User: The binder, a 94-residue minibinder, covers a patch of a STAS domain-containing protein from Pseudomonadota, built from several of the target's helices and the loops beside them. These are the starting sequences.
Target: MIALEGDVLRVSGAMRLPEAGALRDKGLALLKSARSIDLSGVNDVDSSAIAVLLAWERASVGPGGPLPVTGAPAGLTSLARLYEVSSFCGLDAEASVAS
Starting binder: SSESSGDRILRRIEAAADLEGDPEARRRAAAEDLEEMLEDRESAPLYELLGLVYAKAGSRESLLSLRDRLRERAAEGSSLEEAVEVVEEYLAEQ

The predicted pose of the binder on its target:
Amino acid sequence: MIALEGDVLRVSGAMRLPEAGALRDKGLALLKSARSIDLSGVNDVDSSAIAVLLAWERASVGPGGPLPVTGAPAGLTSLARLYEVSSFCGLDAEASVAS
Amino acid sequence: SSESSGDRILRRIEAAADLEGDPEARRRAAAEDLEEMLEDRESAPLYELLGLVYAKAGSRESLLSLRDRLRERAAEGSSLEEAVEVVEEYLAEQ
């Protein structure tokens, strides 16, 4: 599931190969109005999740303005390290919001 | 046998982490796993990531081969025109 909540692009559920094309296209349409991406609802990833994020970043980030990503699951950050794209905006979790 | 492609790749990533200090081996493993996923299901985003892996490896030959493959697939009706453009951008940066 992918939706724009205010200026936050929220993704939930799976970001795997079967979902990748639809997620890429839907996110591209919504990113024009987004200032950040929230992946805290994502519970299942494969390498296509990295590919989708990179496609979104290419389309929206511009030369020096990365779109922050919050709540990325550990599997996604491990994949980002493997592909040497750990320079994802927002990959270091601001994590636990103050309680 | 009925294992998902994502599960296989995560196991490969865990094994690659044990091979620390060898980024070229990791890149080759990543490219192989991406090719296996693409044999299961074609994906423009995944082709773009494969292109990035080849670009980081400095393999102009692999990028040219991928571009030609994607152009052929797009001509056959696959929605891959943007992946062709992404790979061409990587080639221009080589």
């Amino acid at each position: 599931m992918i939706a724009l909540e205010g200026d936050v692009l929220r993704v939930s559920g799976a970001m795997r190969l079967p979902e990748a094309g639809a997620l890429r296209d839907k996110g591209l349409a919504l990113l024009k109005s987004a200032r950040s991406i929230d992946l805290s609802g994502v519970n299942d990833v494969d390498s296509s999740a990295i590919a989708v994020l990179l496609a979104w970043e290419r389309a929206s980030v511009g030369p020096g303005g990365p779109l922050p990503v919050t709540g990325a699951p550990a599997g996604l950050t491990s994949l980002a390290r493997l592909y040497e794209v750990s320079s994802f905006c927002g990959l270091d979790a601001e994590a636990s919001v103050a309680s | 046998s009925s294992e998902s492609s994502g599960d296989r790749i995560l196991r490969r990533i865990e094994a690659a982490a044990d091979l620390e200090g060898d980024p070229e081996a990791r890149r080759r493993a990543a490219a192989e796993d991406l090719e296996e996923m693409l044999e299961d299901r074609e994906s423009a985003p995944l082709y773009e990531l494969l292109g990035l892996v080849y670009a980081k490896a400095g393999s102009r030959e692999s990028l040219l081969s991928l571009r030609d493959r994607l152009r052929e697939r797009a001509a056959e009706g696959s929605s891959l025109e943007e992946a062709v453009e992404v790979v061409e951008e990587y080639l221009a940066e080589q």
What does that patch offer a binder?

Expert: It is mostly greasy, with charge at its edges. Ile50, Ala51, Leu54, Leu79, Leu82, Tyr83 and Val85 form the nonpolar part; Arg24 and Arg58 bring positive charge, Asp46 and Glu84 negative. The binder's helix 3 lies across much of it, with Leu49 against Ile50, Ala51, Leu54 and Tyr83. Helices 1 and 2 cover Leu79, Leu82 and Tyr83, and helix 5 reaches the arginines. All structures and binding outcomes discussed here are computed, not measured.

User: The first step combines Arg41 to Lys, Leu46 to Tyr, Glu48 to Ala and Val53 to Ile. Arg41, in a loop, touches the target's Leu17 and Pro18. In helix 3, Leu46 meets Ser48, Glu48 forms a salt bridge with Arg24, and Val53 rests on Tyr83. Does this set weaken the interaction between the binder and the target?

Expert: Yes, the prediction is weaker binding, so the parent sequence is unchanged. The model doesn't place this variant reliably, so its new contacts can't be read. Ala48 cannot keep a salt bridge, which may contribute, but the four substitutions can't be separated.

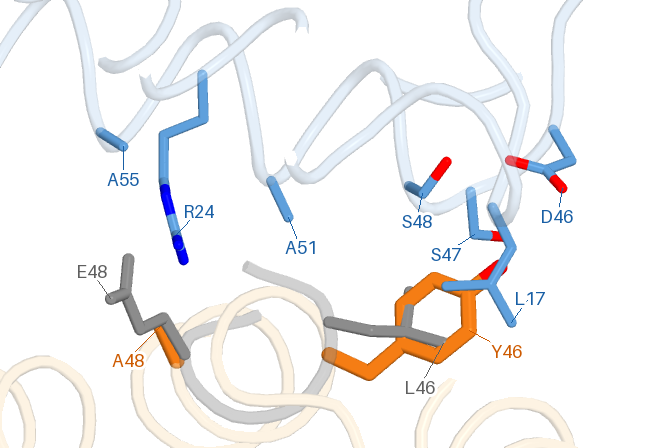
Leu46 to Tyr and Glu48 to Ala, with old side chains gray, new ones orange and target residues blue, including Leu17, Arg24, Ser47 and Ser48. Only one of the repeated predictions is pictured each time, with dashes for its possible hydrogen bonds; some don't hold up in repeat predictions, and the text doesn't count them.

User: Next, Pro23 to Leu, Ala30 to Val, Glu48 to Leu and Leu52 to Glu. Pro23, in helix 2, has no steady target contact; Ala30, also there, touches Tyr83. In helix 3, Glu48 pairs with Arg24 and Leu52 packs against Leu54 and Val85. How would binding to the target shift if the binder took on all four?

Expert: It would probably weaken greatly, and the parent sequence stays. Again there is no dependable pose. A likely factor is Glu52, which puts a negative charge where Leu52 met nonpolar side chains, though the set doesn't isolate it.

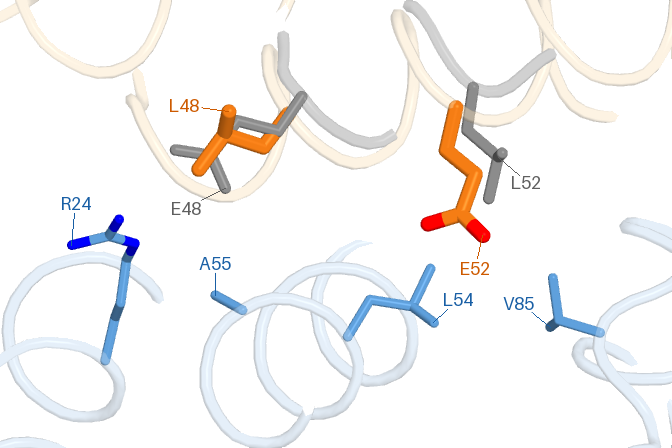
Leu52 to Glu and Glu48 to Leu, laid onto the earlier design's pose, near the target's Arg24, Leu54, Ala55 and Val85.

User: Now Leu34 to Phe, Glu48 to Gln, Leu49 to Lys and Glu89 to Asp. Leu34, in helix 2, contacts Tyr83; Leu49, in helix 3, sits on Ile50, Ala51, Leu54 and Tyr83. Glu48 pairs with Arg24, and Glu89, in helix 5, with Arg58. Does this disrupt the binder's association with the target?

Expert: Yes, association is predicted to be badly disrupted, and nothing is carried forward. The modelled position is too uncertain to give new contacts. Lys49 would bring a charge to a greasy patch, a plausible cost, but three other changes come with it.

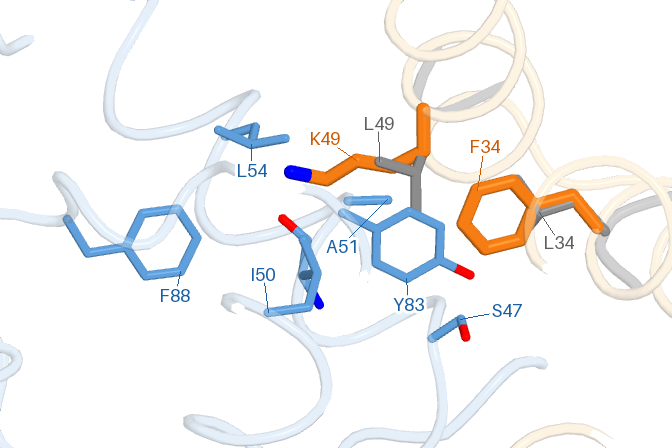
Leu49 to Lys and Leu34 to Phe, laid onto the earlier design's pose, near the target's Ile50, Ala51, Leu54 and Tyr83.

User: This step has one substitution, Leu46 to Lys in helix 3, where Leu46 touches Ser48. Can you tell me whether it improves or worsens binding to the target?

Expert: It worsens it, by a large predicted margin, and the parent sequence keeps Leu46. The new contacts can't be resolved. With nothing else changed, the loss belongs to this position; probably a charged side chain suits it far less than a nonpolar one.

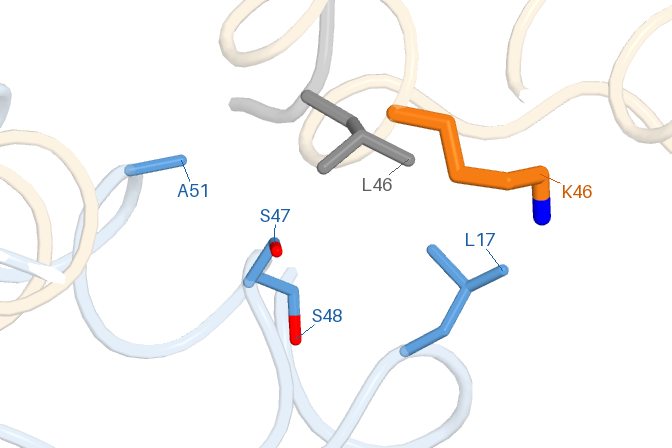
Leu46 to Lys, laid onto the earlier design's pose, near the target's Leu17, Ser47, Ser48 and Ala51.

User: Consider Gly6 to Ala with Pro45 to Leu. Gly6, in helix 1, makes no steady contact; Pro45, in helix 3, touches Arg24 and Ala51. Suppose both were present. Would this binder become a poorer binder of the target?

Expert: No, a much better one, by prediction, and both substitutions enter the parent sequence. Leu45 keeps Arg24 and Ala51 and adds Ala20, while Ala6 still has no steady contact. Leucine's larger nonpolar side chain may help, though the pair isn't separated. The gain comes despite losing the Glu48 salt bridge with Arg24 and Val86's contact with Arg58.

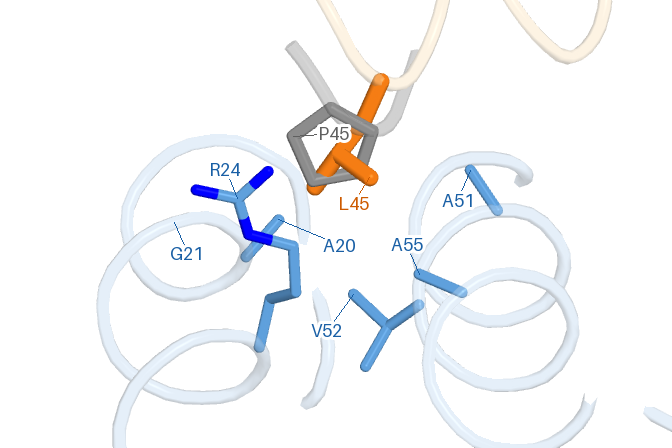
Pro45 to Leu, near the target's Ala20, Arg24, Ala51 and Val52.

User: From there, Asp33 to Asn, in helix 2. Asp33 has no steady target contact. Does this substitution weaken the interaction between the binder and the target?

Expert: No, the interaction is predicted to tighten, and Asn33 is carried forward. Asn33 itself only grazes Ser47 and Tyr83. The clearer changes are in helix 1: Ser5's backbone hydrogen-bonds to Asp44, Ala6 pairs backbone to backbone with Val45, and Ala6 also meets Gly75. These may account for the gain, but the contacts don't show how position 33 would cause them.

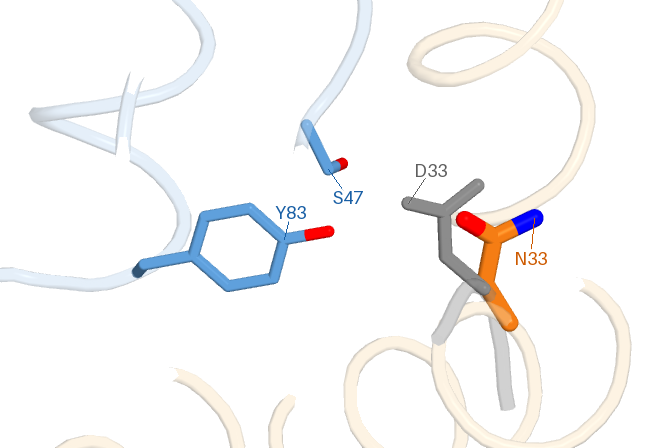
Asp33 to Asn, near the target's Ser47 and Tyr83.

User: Ser5 to Ala, alone, in helix 1. Ser5 now hydrogen-bonds to Asp44 through both its backbone and its side chain. How would binding to the target shift if the binder took this on?

Expert: It would likely weaken, so Ser5 stays in the parent sequence. Ala5 has no steady contact, and Ala6 and Ile9 both lose Leu79. Alanine has no polar side chain to replace serine's hydrogen bond, a probable part of the cost.

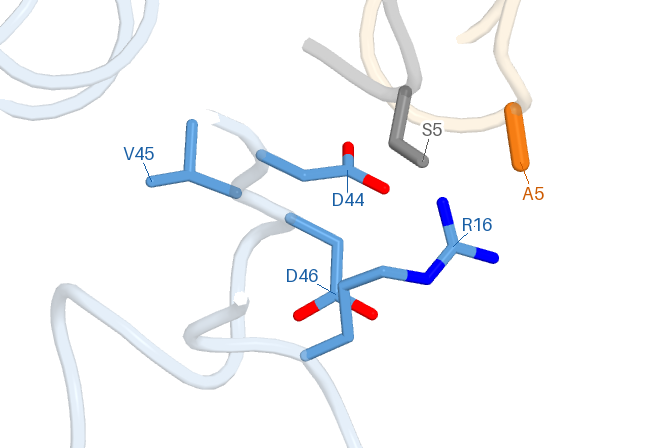
Ser5 to Ala, near the target's Arg16, Asp44, Val45 and Asp46.

User: Try Ser5 to Ala again, now with Asn33 to Glu, Met37 to Gln and Lys56 to Arg. Ser5 bonds to Asp44 and Asn33 grazes Ser47 and Tyr83. Met37, in helix 2, packs on Asp46; Lys56, in helix 3, lies on Glu84 and Phe88. Does the set disrupt the binder's association with the target?

Expert: No, association is predicted to improve, and all four join the parent sequence. Gln37 hydrogen-bonds to Ser47, and Arg56 hydrogen-bonds to Glu84's backbone while keeping Phe88. Ala5 and Glu33 make only glancing contacts. Ala6 now touches Val45, Ile13 touches Tyr83 and Arg27 packs on Glu84. The new polar contacts may outweigh the loss of Ser5, but no single change can claim the gain.

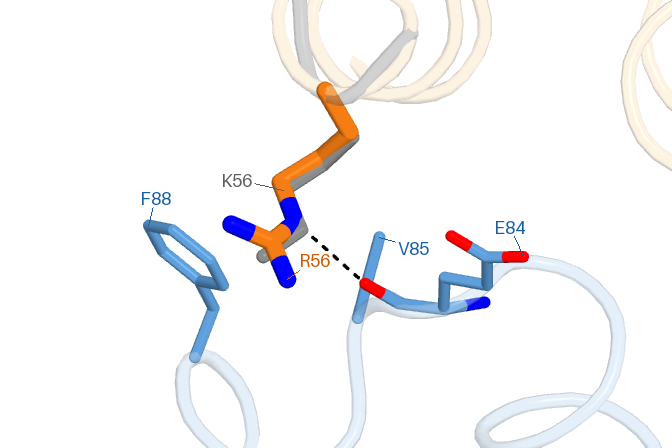
Lys56 to Arg, near the target's Glu84, Val85 and Phe88.

User: Next, Leu45 to Trp with Arg56 to Lys, both in helix 3. Leu45 packs on Ala20, Arg24 and Ala51; Arg56 has the contacts just described. Can you tell me whether this improves or worsens binding to the target?

Expert: It worsens it, with a large predicted drop, and neither is kept. Trp45 retains Leu45's contacts and adds Gly21; Lys56 touches Glu84 and Phe88 but loses the backbone hydrogen bond. Tryptophan's bulk may fit poorly, though the contacts alone don't explain so large a loss.

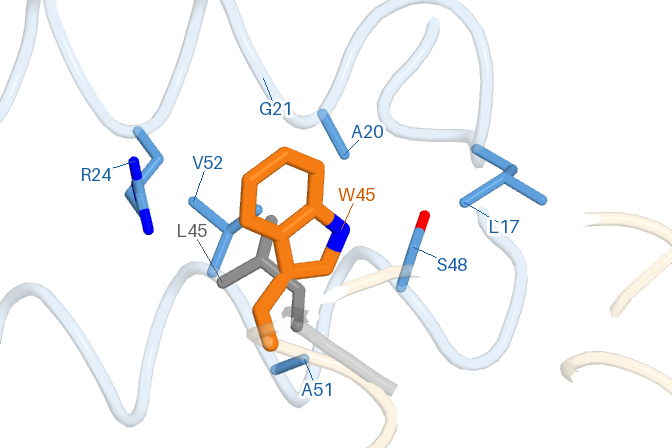
Leu45 to Trp, near the target's Ala20, Gly21, Arg24 and Ala51.

User: Arg8 to Tyr and Val86 to Glu. Arg8, in helix 1, sits near the target's Arg16, like charge facing like. Val86, in helix 5, packs on Arg58. Suppose both were present. Would this binder become a poorer binder of the target?

Expert: Yes, a poorer one is expected, and the parent sequence stands. Tyr8 has no steady contact. Glu86 does gain a salt bridge with Arg58, but Tyr90 loses its hydrogen bond to that same arginine. That exchange may cancel some benefit; the contacts don't settle the rest.

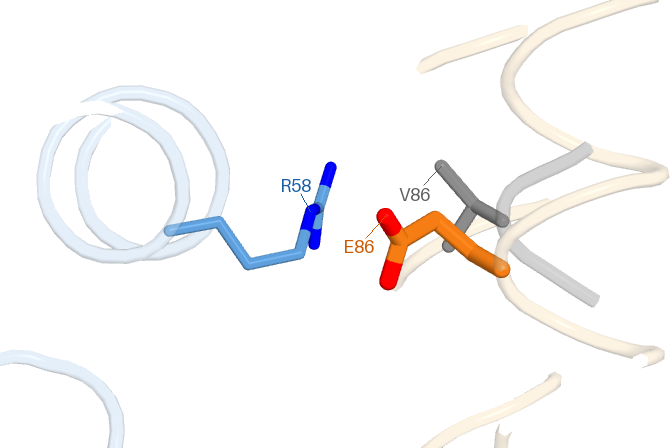
Val86 to Glu, near the target's Arg58.

User: Leu34 to Val in helix 2, with Glu48 to Asn in helix 3. Leu34 packs on Tyr83, and Glu48 now pairs with Arg58. Does this weaken the interaction between the binder and the target?

Expert: Yes, the model predicts a much weaker interaction, and both are dropped. No trustworthy pose emerges. Valine is smaller than leucine and asparagine lacks glutamate's charge, so either contact could suffer; the pair doesn't say which matters.

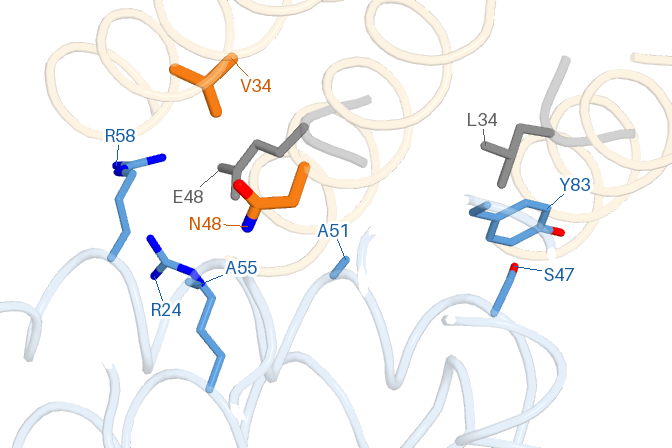
Glu48 to Asn and Leu34 to Val, near the target's Arg24, Ala51, Arg58 and Tyr83.

User: A larger set: Ala6 to Trp, Ile13 to Tyr, Arg26 to Leu and Arg41 to Tyr. Ala6 pairs with Val45's backbone and packs on Val45, Gly75 and Leu79. Ile13, in helix 1, meets Leu82 and Tyr83; Arg26, in helix 2, Leu82; and Arg41, in the loop, Leu17. How would binding to the target shift?

Expert: It would likely weaken greatly, so the parent sequence is unchanged. Trp6 keeps only Leu79 and Tyr13 has no steady contact, while Leu26 and Tyr41 hold their old ones. Ile9 loses Asp46, and Leu10 loses Ser78 and Leu82. Trp6 is probably too bulky for alanine's place, but the set is mixed.

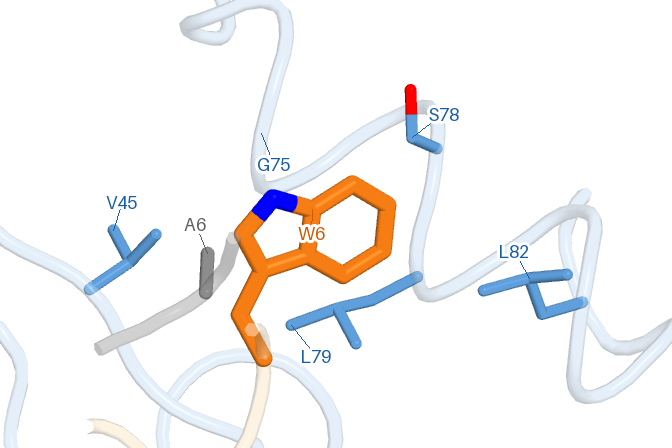
Ala6 to Trp, near the target's Val45, Gly75, Ser78 and Leu79.

User: A milder pair: Ala6 to Ser and Leu45 to Met. Ala6 has the contacts just listed, and Leu45 packs on Ala20, Arg24 and Ala51. Does this disrupt the binder's association with the target?

Expert: Yes, some disruption is predicted, and neither is adopted. Ser6 keeps every contact of Ala6. Met45 holds Ala20 and Arg24 but trades Ala51 for Val52. Such small changes don't clearly explain the loss.

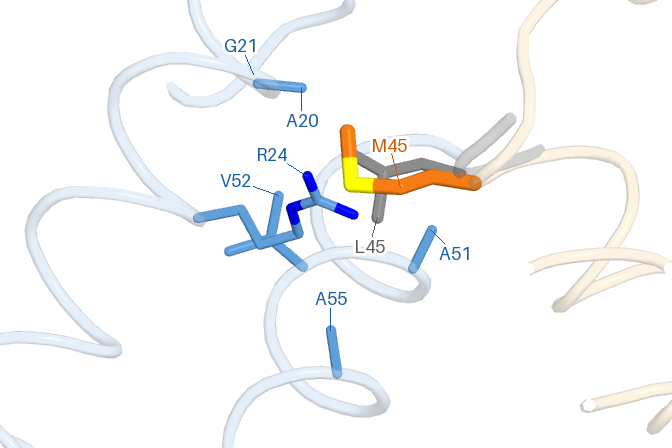
Leu45 to Met, near the target's Ala20, Arg24, Ala51 and Val52.

User: Glu14 to Gln in helix 1, with Glu48 to Arg. Glu14 just grazes Leu82; Glu48 pairs with Arg58. Can you tell me whether this improves or worsens binding to the target?

Expert: Neither; it looks about neutral by prediction, and the parent sequence is retained. Gln14 has no steady contact. Arg48 sits near Arg24 and Arg58, an unfavorable match of charge, and Tyr90 loses its bond to Arg58. Glu89 gains a salt bridge with Arg58, which may offset the cost.

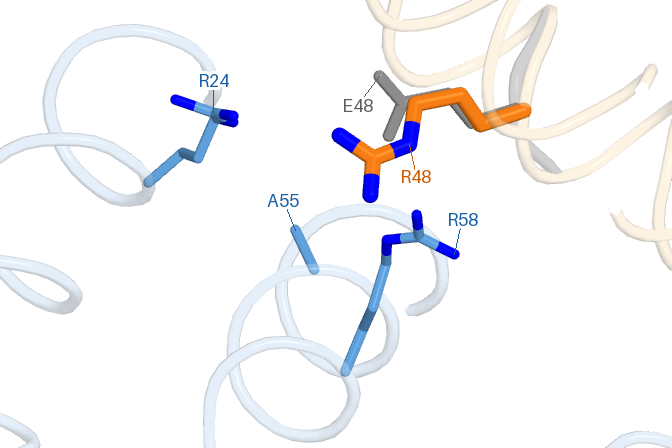
Glu48 to Arg, near the target's Arg24, Ala55 and Arg58.

User: Ile9 to Val in helix 1, with Leu45 to Val. Ile9 packs on Asp46 and Leu79, Leu45 on Ala20, Arg24 and Ala51. Suppose both were present. Would this binder become a poorer binder of the target?

Expert: Yes, a much poorer one, according to the model, and both are rejected. Val9 loses Asp46 and Val45 loses Ala20, although Leu49 gains Ala51. Both new side chains are smaller, so they probably cover less of the target; their shares can't be divided.

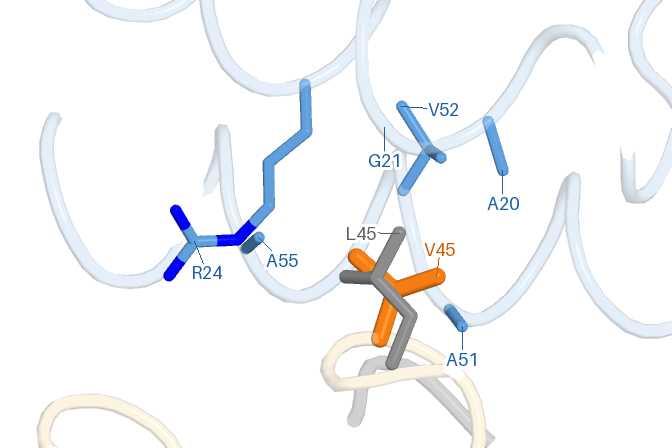
Leu45 to Val, near the target's Ala20, Arg24, Ala51 and Val52.

User: Ala6 to Leu with Glu48 to Ala. Ala6 holds Val45, Gly75 and Leu79, and Glu48 pairs with Arg58. Does this weaken the interaction between the binder and the target?

Expert: Yes, weaker binding is predicted, and the parent sequence stays put. Leu6 keeps Gly75 and Leu79 but loses both its backbone pairing and its packing with Val45. Ala48 has no steady contact, Ile9 loses Asp46 and Leu79, and Tyr90 loses Arg58. Leucine's extra size may disturb this spot, but losing Glu48's charge could matter too.

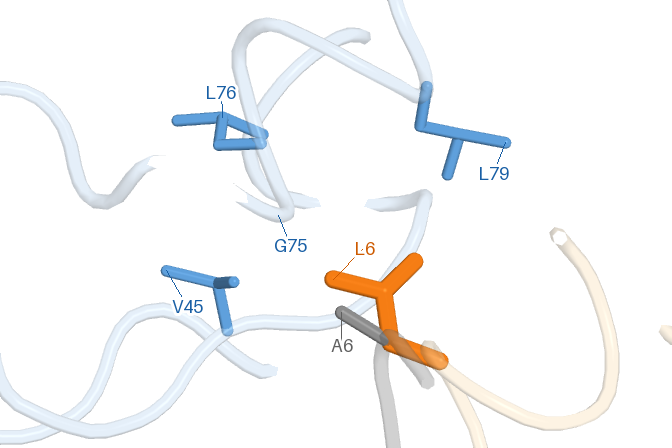
Ala6 to Leu, near the target's Val45, Gly75 and Leu79.

User: Which sequence is the best at the end?

Expert: It is the one carrying Ser5 to Ala, Gly6 to Ala, Asp33 to Glu, Met37 to Gln, Pro45 to Leu and Lys56 to Arg. It is predicted to bind far better than the start.
Final binder: SSESAADRILRRIEAAADLEGDPEARRRAAAEELEEQLEDRESALLYELLGLVYARAGSRESLLSLRDRLRERAAEGSSLEEAVEVVEEYLAEQ

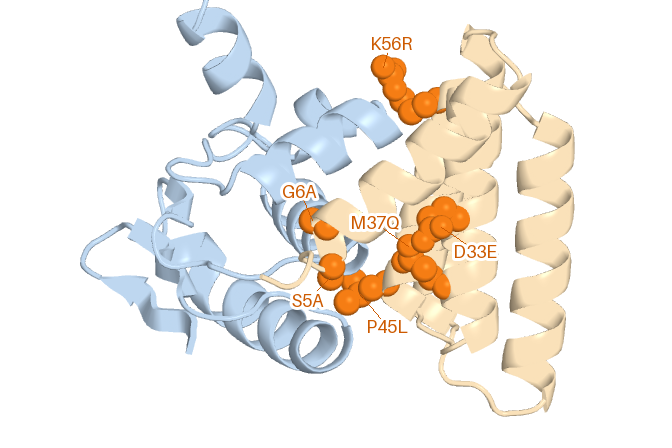
The whole final complex, with the target pale blue, the binder pale orange and the side chains that differ from the start shown as orange spheres.

User: What, then, does this target want from a binder?

Expert: The predictions favor a nonpolar core with polar contacts around it. In helix 3, Leu45, Leu46, Leu49 and Leu52 cover the target's helices. Leu46 has the clearest evidence, since lysine there fails alone. Charge at 49 or 52 appears only in sets that fare much worse, so avoiding it is sensible but unproven. At 45, leucine is the best found: tryptophan, methionine and valine each appear in weaker pairs.

In helix 1, position 6 favors a small residue beside Val45, Gly75 and Leu79; tryptophan and leucine lose contacts there, and even serine comes in a weaker pair. Ile9, Leu10 and Ile13 give nonpolar cover. Ala5 depends on context: it costs binding alone, yet belongs to a set that gains.

Around the edge, Gln37 can bond to Ser47, Arg56 to Glu84's backbone, and Arg27 can pair with Glu84. Acidic residues suit Arg24 and Arg58, as Glu82 and Glu48 show, but Glu48 isn't clearly essential, because arginine there comes out even alongside another change. An added salt bridge is no guarantee either, as Glu86 shows: check what nearby contacts it displaces.